The target is a phage tail protein from an unclassified Pseudonocardia.

Target sequence: MPAFTSLQQRQQQLIRKALNGGIWVAPSSAAAPTAMSSGASSDPAALPANYTDVGYITKDDGASWSRDMDTSDTTSWGAFEPTRRDITSDVTNLKFTMQETKRLSLELSYGVDLSAVTPTATTGEVAFNQASANTTIYRRFLAIMADGVGLDAVYIARFCPRMSITTVDDQSWTDGNELQWPVTGTAFVDPVLGYAVRHFFFGPGWKSQLVAAGFPAAT

Starting minibinder sequence: GDDDDEEDAALMEELLEKFRQFLRDHYADSADELAAAAGIDADDPDFDPLDLFPPRVLRLEMMQAMAFLKKDKKVKNYPRYKKLAAKQLRKWS

Computed backbone of the complex, before any changes:
């Protein structure tokens, strides 16, 4: 009568894979998306103006998120375990590896603004100095993953209104792999918006599974 | 005792000054806009970067500043700063 499997509340249809996705970057002056979907079908909305796709990124990393947290423990005389724990730091990072060699990849990797750099008229040569980093450039980052297509599509977006590249990983010059531009961005609080990261879940597949996912049904 | 209380107060002020510097460093590009939005005279000689943000936002900012402080190899009192930060974060909750 009661079996162990009757206690299980597993829902295979809620298991997701990031089968596709992208990372878009905008200047800090660009509008922050307040919604990622439109219409009764929950289709992806157009992005606000000035969001530019970084292009191809490596499959191995994709859009890799980390959340670095630290705590402070209170200990008390006579207690072996801590008696209180408070979270004292909480920072979100986004790591990705760009595969396209272009101005945006260079600007993110070197932390510079190249808008004033002009190619040499006769040769097309572009040159700029790698300065010691002293000015942090903040941009808006939007990452979207997609699982499925059409009426089954599920999208997850994360929006970072104030992100800067804080780590650049090693680059190898080799004929064994494409040239890669590996970066890690750190999400800062946008003081006007009041958050560092905003999460969106949307798509027709998401809408159809709201109750299974534990949310009220959409009306 | 009394010596510990005085040392904690000094370390708290050091932590808060490090936090002010974090805000100056990471929000210099928008300081005038933030001051205007908060109704603060940025030319006031008593200007305090902590006044640019409501307590809810200060709490989030401090947690980010602490992540940078943890990684700063020049900082020697991180465990004590962490305990003091926990106290300050509760004041801003």
């Amino acid at each position: 009568m009661p079996a162990f499997t009757s206690l299980q509340q597993r829902q295979q249809q809620l298991i997701r894979k990031a089968l596709n996705g992208g990372i878009w970057v905008a200047p800090s002056s660009a509008a922050a998306p307040t919604a990622m979907s439109s219409g009764a079908s929950s289709d992806p909305a157009a992005l606000p103006a000035n969001y530019t796709d970084v292009g191809y990124i490596t499959k191995d990393d994709g859009a890799s998120w980390s959340r670095d947290m630290d705590t402070s423990d209170t200990t008390s005389w006579g207690a072996f375990e801590p008696t209180r724990r408070d979270i004292t730091s909480d920072v979100t990072n986004l790591k990705f590896t760009m595969q396209e060699t272009k101005r945006l990849s260079l600007e993110l990797s070197y932390g510079v603004d190249l808008s004033a750099v002009t190619p040499t008229a006769t040769t097309g040569e572009v040159a700029f100095n790698q300065a010691s980093a002293n000015t942090t450039i903040y941009r808006r980052f939007l990452a979207i993953m997609a699982d499925g297509v059409g009426l089954d599509a599920v999208y997850i977006a994360r929006f970072c209104p104030r992100m800067s590249i804080t780590t650049v990983d090693d680059q190898s010059w080799t004929d064994g792999n494409e040239l890669q531009w590996p970066v890690t961005g750190t999400a800062f609080v946008d003081p006007v918006l009041g958050y560092a990261v905003r999460h969106f879940f949307f798509g027709p597949g998401w809408k159809s599974q709201l109750v299974a996912a534990g949310f009220p049904a959409a009306t | 005792g009394d010596d510990d209380d005085e040392e904690d107060a000094a370390l708290m002020e050091e932590l808060l000054e490090k936090f002010r510097q974090f805000l100056r460093d990471h929000y210099a590009d928008s300081a005038d806009e933030l001051a205007a939005a908060a109704g603060i005279d940025a030319d006031d000689p008593d200007f305090d970067p902590l006044d640019l943000f409501p307590p809810r936002v200060l709490r989030l900012e401090m947690m980010q500043a602490m992540a940078f402080l943890k990684k700063d190899k020049k900082v020697k009192n991180y465990p004590r700063y962490k305990k003091l930060a926990a106290k300050q974060l509760r004041k801003w909750s």

All structures and binding outcomes here come from computation, and none has been measured.

What does M63→L + P79→E do to the starting binder? M63, in helix 2, rests against target T88 and S89, while P79, in helix 3, has no steady partner on the target.

Result: The mutant is a better predicted binder and becomes the incumbent, the best design so far, on which new substitutions are made. L63 lies along target I87, T88, S89 and D90, forming a backbone-to-backbone hydrogen bond with D90, and binder V57 gains target P191. E79 makes no steady contact. Leucine's fit along the strand may explain the gain, though the substitutions are not tested separately.

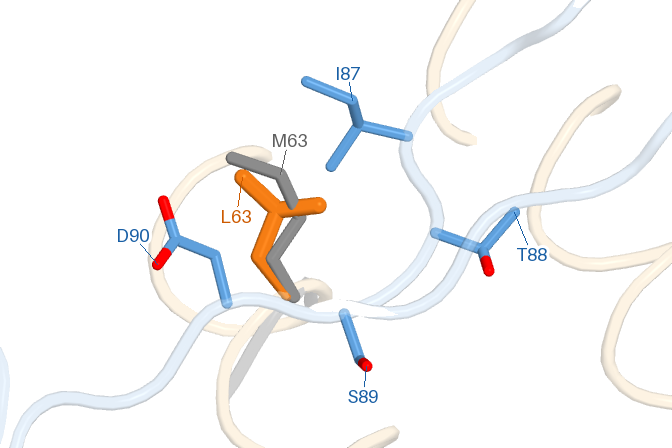
M63→L beside target I87, T88, S89 and D90, with the old side chain gray, the new one orange and target residues blue. Only one of the repeated predictions is pictured each time, with dashes for its possible hydrogen bonds; the text counts only contacts that most of the models share.

How does K70→H + K82→T compare? Both binder lysines contact target D70 and form salt bridges with it. K82, in helix 3, also lies against target T71, S72 and T88 and hydrogen-bonds to the T71 backbone.

Result: Computed binding goes down. H70 only grazes target D70, T82 just brushes S72 and T88, and binder V57 leaves target P191. Removing both positive charges beside the aspartate is the likely cost.

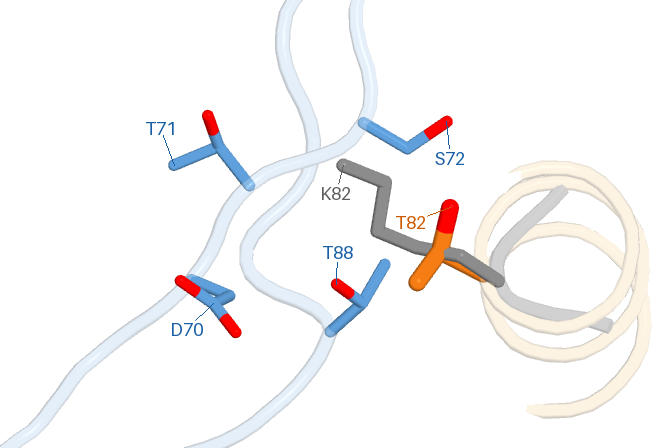
K82→T with target D70, T71, S72 and T88.

What follows from A31→I, at a helix 1 position with no steady target contact?

Result: The predicted effect is positive, and this mutant is the new incumbent. I31 has no steady contact either, but binder Y27 gains target F188 while binder L34 loses target P191. The larger side chain may adjust how helix 1 sits; direct contacts do not explain the gain.

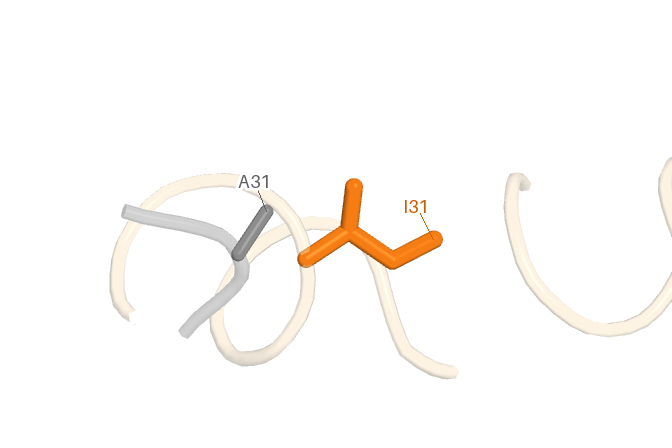
A31→I, with no target residue near enough to draw.

What happens with D29→Q? This helix 1 aspartate forms a salt bridge with target R162.

Result: The mutant underperforms in silico. Q29 only skims target T135 and T136. Binder H26 gains packing against target Y138, but binder Y27 loses its packing against target F188 and V189. Neutral glutamine cannot supply the charge pair, which probably helps hold helix 1 in place.

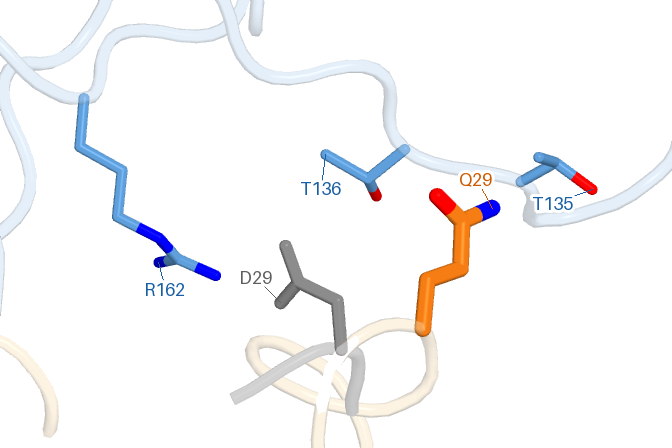
D29→Q with target T135, T136 and R162.

How does L60→V + K82→I fare? Binder L60, in helix 2, sits against target V189, and K82 bonds to target D70 and the T71 backbone.

Result: Computed binding drops sharply, and no reliable bound arrangement emerges, so there are no new contacts to read. Isoleucine cannot replace lysine's polar bonds, and both new residues are β-branched, which helices tend to disfavor. Either substitution could be responsible.

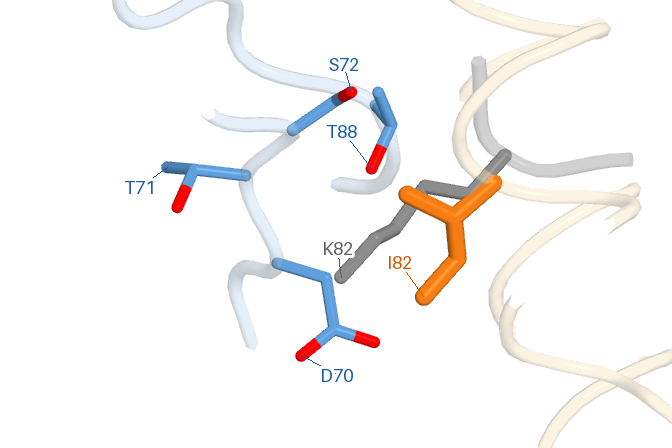
K82→I with target D70, T71, S72 and T88.

What is the effect of Y27→M? From helix 1, the tyrosine nestles among target R162, F188, V189 and P191 and hydrogen-bonds to the V189 backbone.

Result: This is a far poorer predicted binder. M27 still reaches target R162, F188 and P191, but loses both the packing and the hydrogen bond at V189. The site seems to need tyrosine's broad ring and hydroxyl, beyond simple hydrophobicity.

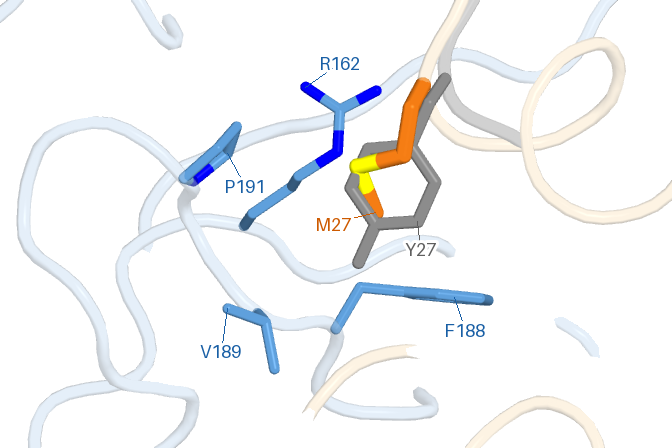
Y27→M with target R162, F188, V189 and P191.

What does K70→W do, replacing the helix 2 lysine that pairs with target D70?

Result: The substitution is predicted to be harmful. W70 finds no steady partner. Elsewhere, binder F22 and Y27 lose target F188, and binder H26 trades its backbone hydrogen bond to target Y138 for packing, while binder F68 gains target V91. Bulk apparently does not make up for the missing salt bridge.

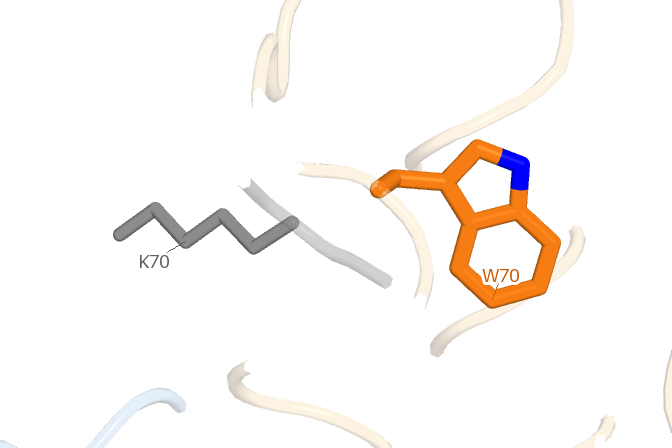
K70→W, with the old binder laid onto the new pose and no target residue near enough to draw.

Where does Y27→L + L63→Y lead? Binder Y27 contacts target R162, F188, V189 and P191, and binder L63 runs along target I87 through D90.

Result: The predicted effect is strongly negative. L27 keeps only target R162 and P191. Y63 covers the same stretch as leucine but lacks the backbone hydrogen bond to D90. Binder Q64 and F68 also lose packing against target V189 and T186, respectively. Given Y27→M, losing the tyrosine may be enough, leaving the share of position 63 uncertain.

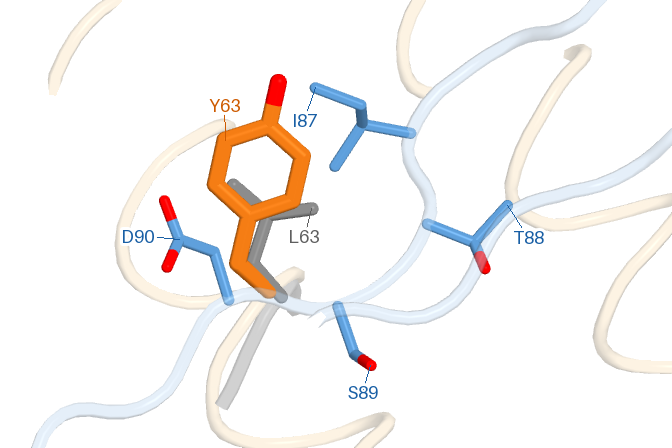
L63→Y with target I87, T88, S89 and D90.

What about L60→Y + E61→A? These neighbors in binder helix 2 both lean on target V189.

Result: The pair is predicted to be harmless but no real help, so the incumbent stays. Y60 maintains the contact with target V189, which A61 barely reaches. Position 60 seems to have room for a ring, and the charge at 61 looks dispensable, although opposing effects could cancel.

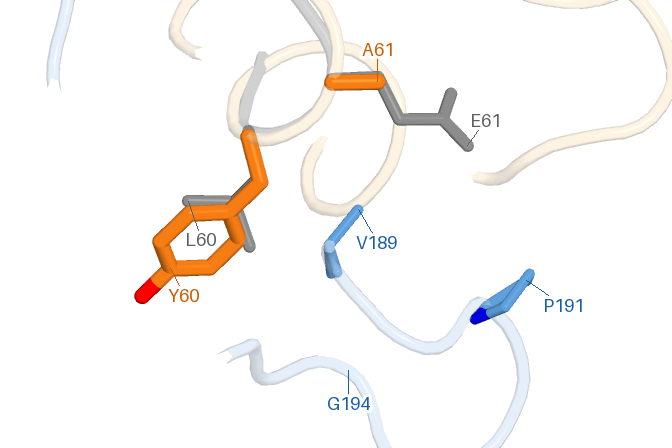
L60→Y + E61→A with target V189, P191 and G194.

How does F68→A + K83→H turn out? Binder F68, in helix 2, presses against target T186 and F188, while K83, in helix 3, only brushes target S72.

Result: The mutant underperforms badly in silico. A68 has no steady contact, and H83 is as marginal as the lysine. Binder Y27 loses packing against target F188 and V189, as does binder Q64 against V189. Removing the phenyl ring from this largely nonpolar patch is the likelier cause, though it is not tested alone.

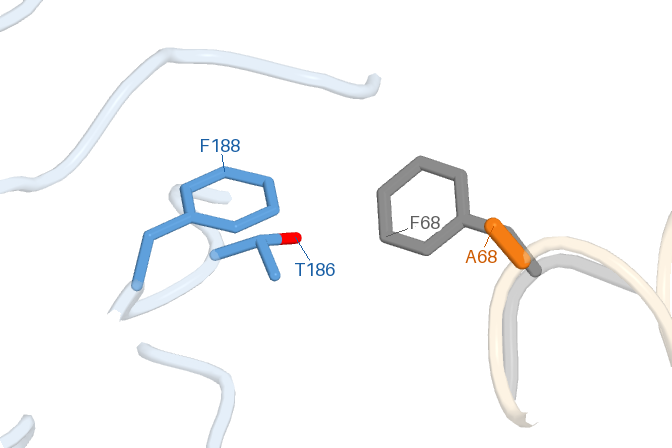
F68→A with target T186 and F188.

What comes of D25→P + L63→W? Binder D25, in helix 1, grazes target Y138, and L63 lies along target I87 through D90, backbone-bonded to D90.

Result: Computed binding falls steeply. W63 hydrogen-bonds to the target I87 backbone but loses the D90 bond, and the P25 backbone bonds to target R162. Binder H26 loses its backbone bond to target Y138, and binder Y27 slips off target R162 and F188. Binder E33 and L34 newly reach target V192 and P191, respectively. Proline may distort helix 1, or tryptophan may be too bulky against the strand.

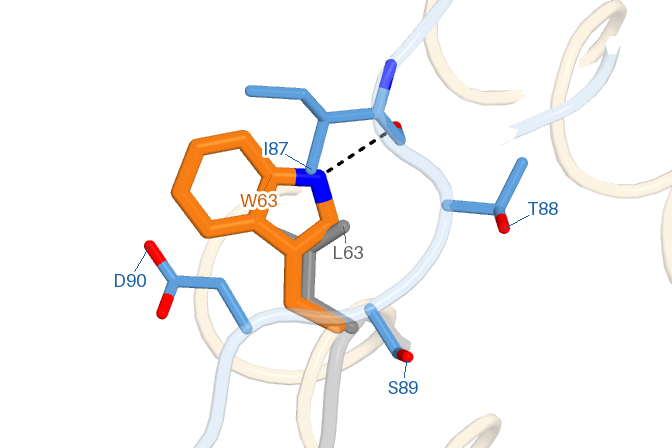
L63→W with target I87, T88, S89 and D90.

How does D29→Q + K70→A perform? Binder D29 is salt-bridged to target R162, and binder K70 to target D70.

Result: It is a poorer predicted binder. Q29 lightly touches target T135 and T136, and A70 has no steady partner. Binder Y27 loses packing against target F188 and V189, and binder K82 against target T71. The missing charge pairs probably account for this, in line with the single substitutions at these positions.

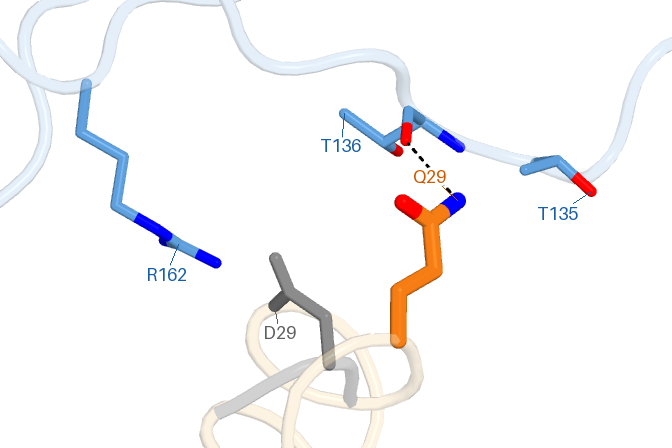
D29→Q with target T135, T136 and R162.

What does Q64→F + A86→K bring? Binder Q64, in helix 2, lies against target F188 and V189 and hydrogen-bonds to the V189 backbone. Binder A86, in helix 3, sits just within reach of target S72, D86 and T88.

Result: The pair is predicted to be very harmful, and the binder is no longer placed on the target with confidence. Phenylalanine cannot form glutamine's side-chain hydrogen bond, and lysine may crowd a spot that accommodates alanine. Without a trustworthy structure, both explanations are conjecture.

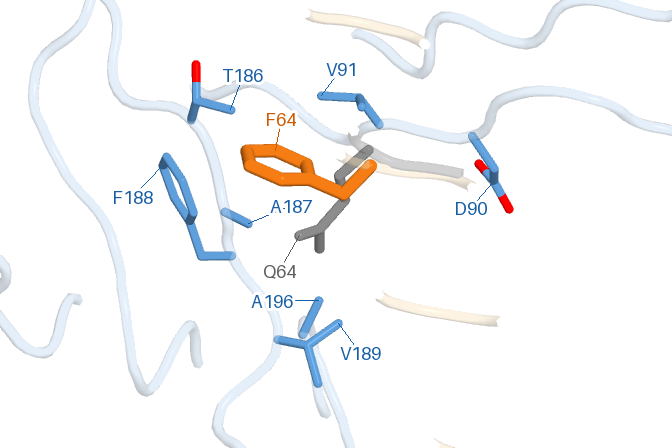
Q64→F with target D90, V91, T186, A187, F188, V189 and A196.

What happens when L60→A + E61→N alters the two helix 2 residues resting on target V189?

Result: The predicted effect is negative. A60 still contacts target V189, but N61 hardly does, and binder Q64 loses its packing there. Since L60→Y + E61→A is tolerated, the problem may be too little nonpolar surface around V189 once both side chains shrink.

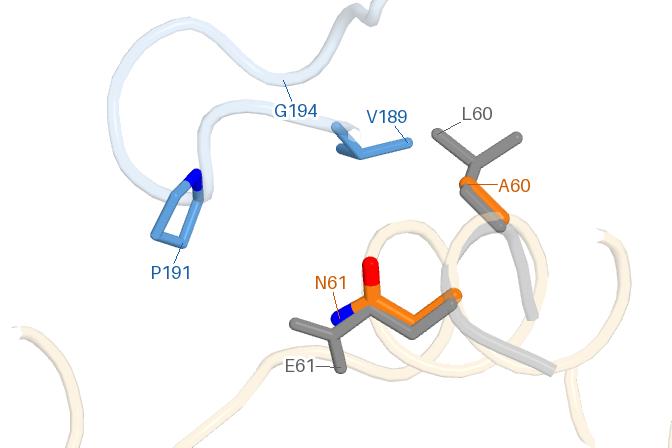
L60→A + E61→N with target V189, P191 and G194.

What is the effect of K83→S, where the binder's helix 3 lysine makes only a glancing contact with target S72?

Result: Computed binding is essentially unchanged, and the incumbent is kept. S83 touches target S72 just as lightly. This lysine appears to contribute little, which strengthens the suspicion that F68→A drives the loss in F68→A + K83→H.

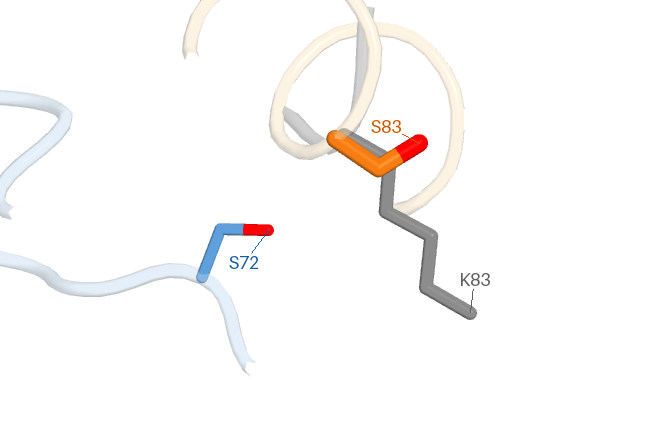
K83→S with target S72.

How does E61→I compare? The helix 2 glutamate sits against target V189.

Result: The mutant outperforms in silico and takes over as the incumbent. I61 contacts the same valine, so the gain involves no new partner. A branched hydrocarbon plausibly suits V189 better than a carboxylate does, and it reaches where alanine and asparagine fall short.

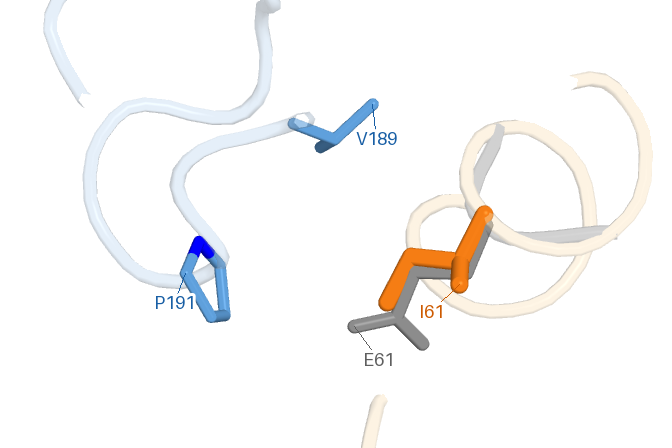
E61→I with target V189 and P191.

What does D29→Q + K82→L do? Binder D29 pairs with target R162, while binder K82 pairs with target D70 and contacts T71, S72 and T88.

Result: Computed binding goes down. Q29 has no steady contact, and L82 keeps target S72 and T88 but loses D70 and T71. Leucine evidently preserves some of lysine's packing and none of its polar bonds. Because D29→Q is unfavorable alone, the cost of K82→L remains uncertain.

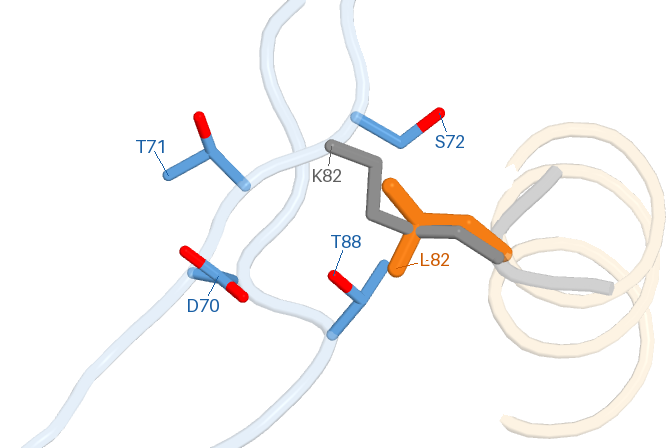
K82→L with target D70, T71, S72 and T88.

The best design overall carries M63→L + P79→E + A31→I + E61→I. It is a far better predicted binder than the starting design, and its interface is modelled with confidence.

Final sequence: GDDDDEEDAALMEELLEKFRQFLRDHYADSIDELAAAAGIDADDPDFDPLDLFPPRVLRLIMLQAMAFLKKDKKVKNYERYKKLAAKQLRKWS

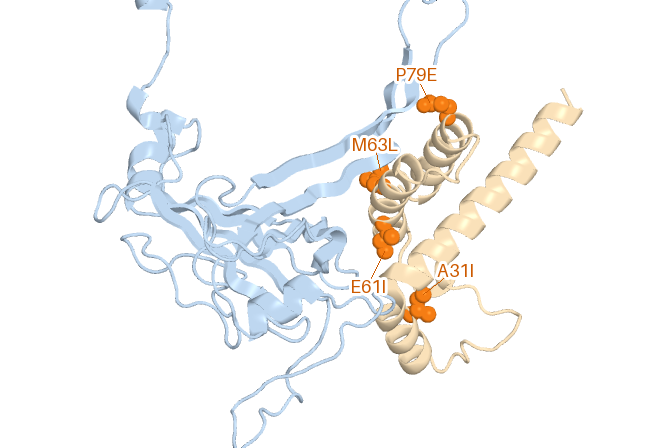
The whole final complex, with the target pale blue, the binder pale orange and side chains that differ from the start as orange spheres.

Around target F188, V189 and P191, the predictions favor close nonpolar packing combined with hydrogen bonds to the target backbone. Binder position 27 needs tyrosine, 61 does best with isoleucine, and 60 accepts leucine or apparently tyrosine. Paired substitutions also point to keeping phenylalanine at 68, glutamine at 64, and leucine at 63 along the target's I87 to D90 strand. Away from direct contact, isoleucine is preferred to alanine at binder position 31, while the peripheral position 83 tolerates serine.

The predictions also favor complementary charges: aspartate at binder position 29 for target R162, and lysine at 70, and probably at 82, for target D70. They argue against removing these charges or the rings at 27 and 68. More tentatively, they discourage shrinking 60 and 61 together, placing large aromatics at 63 or 64, and introducing proline into helix 1.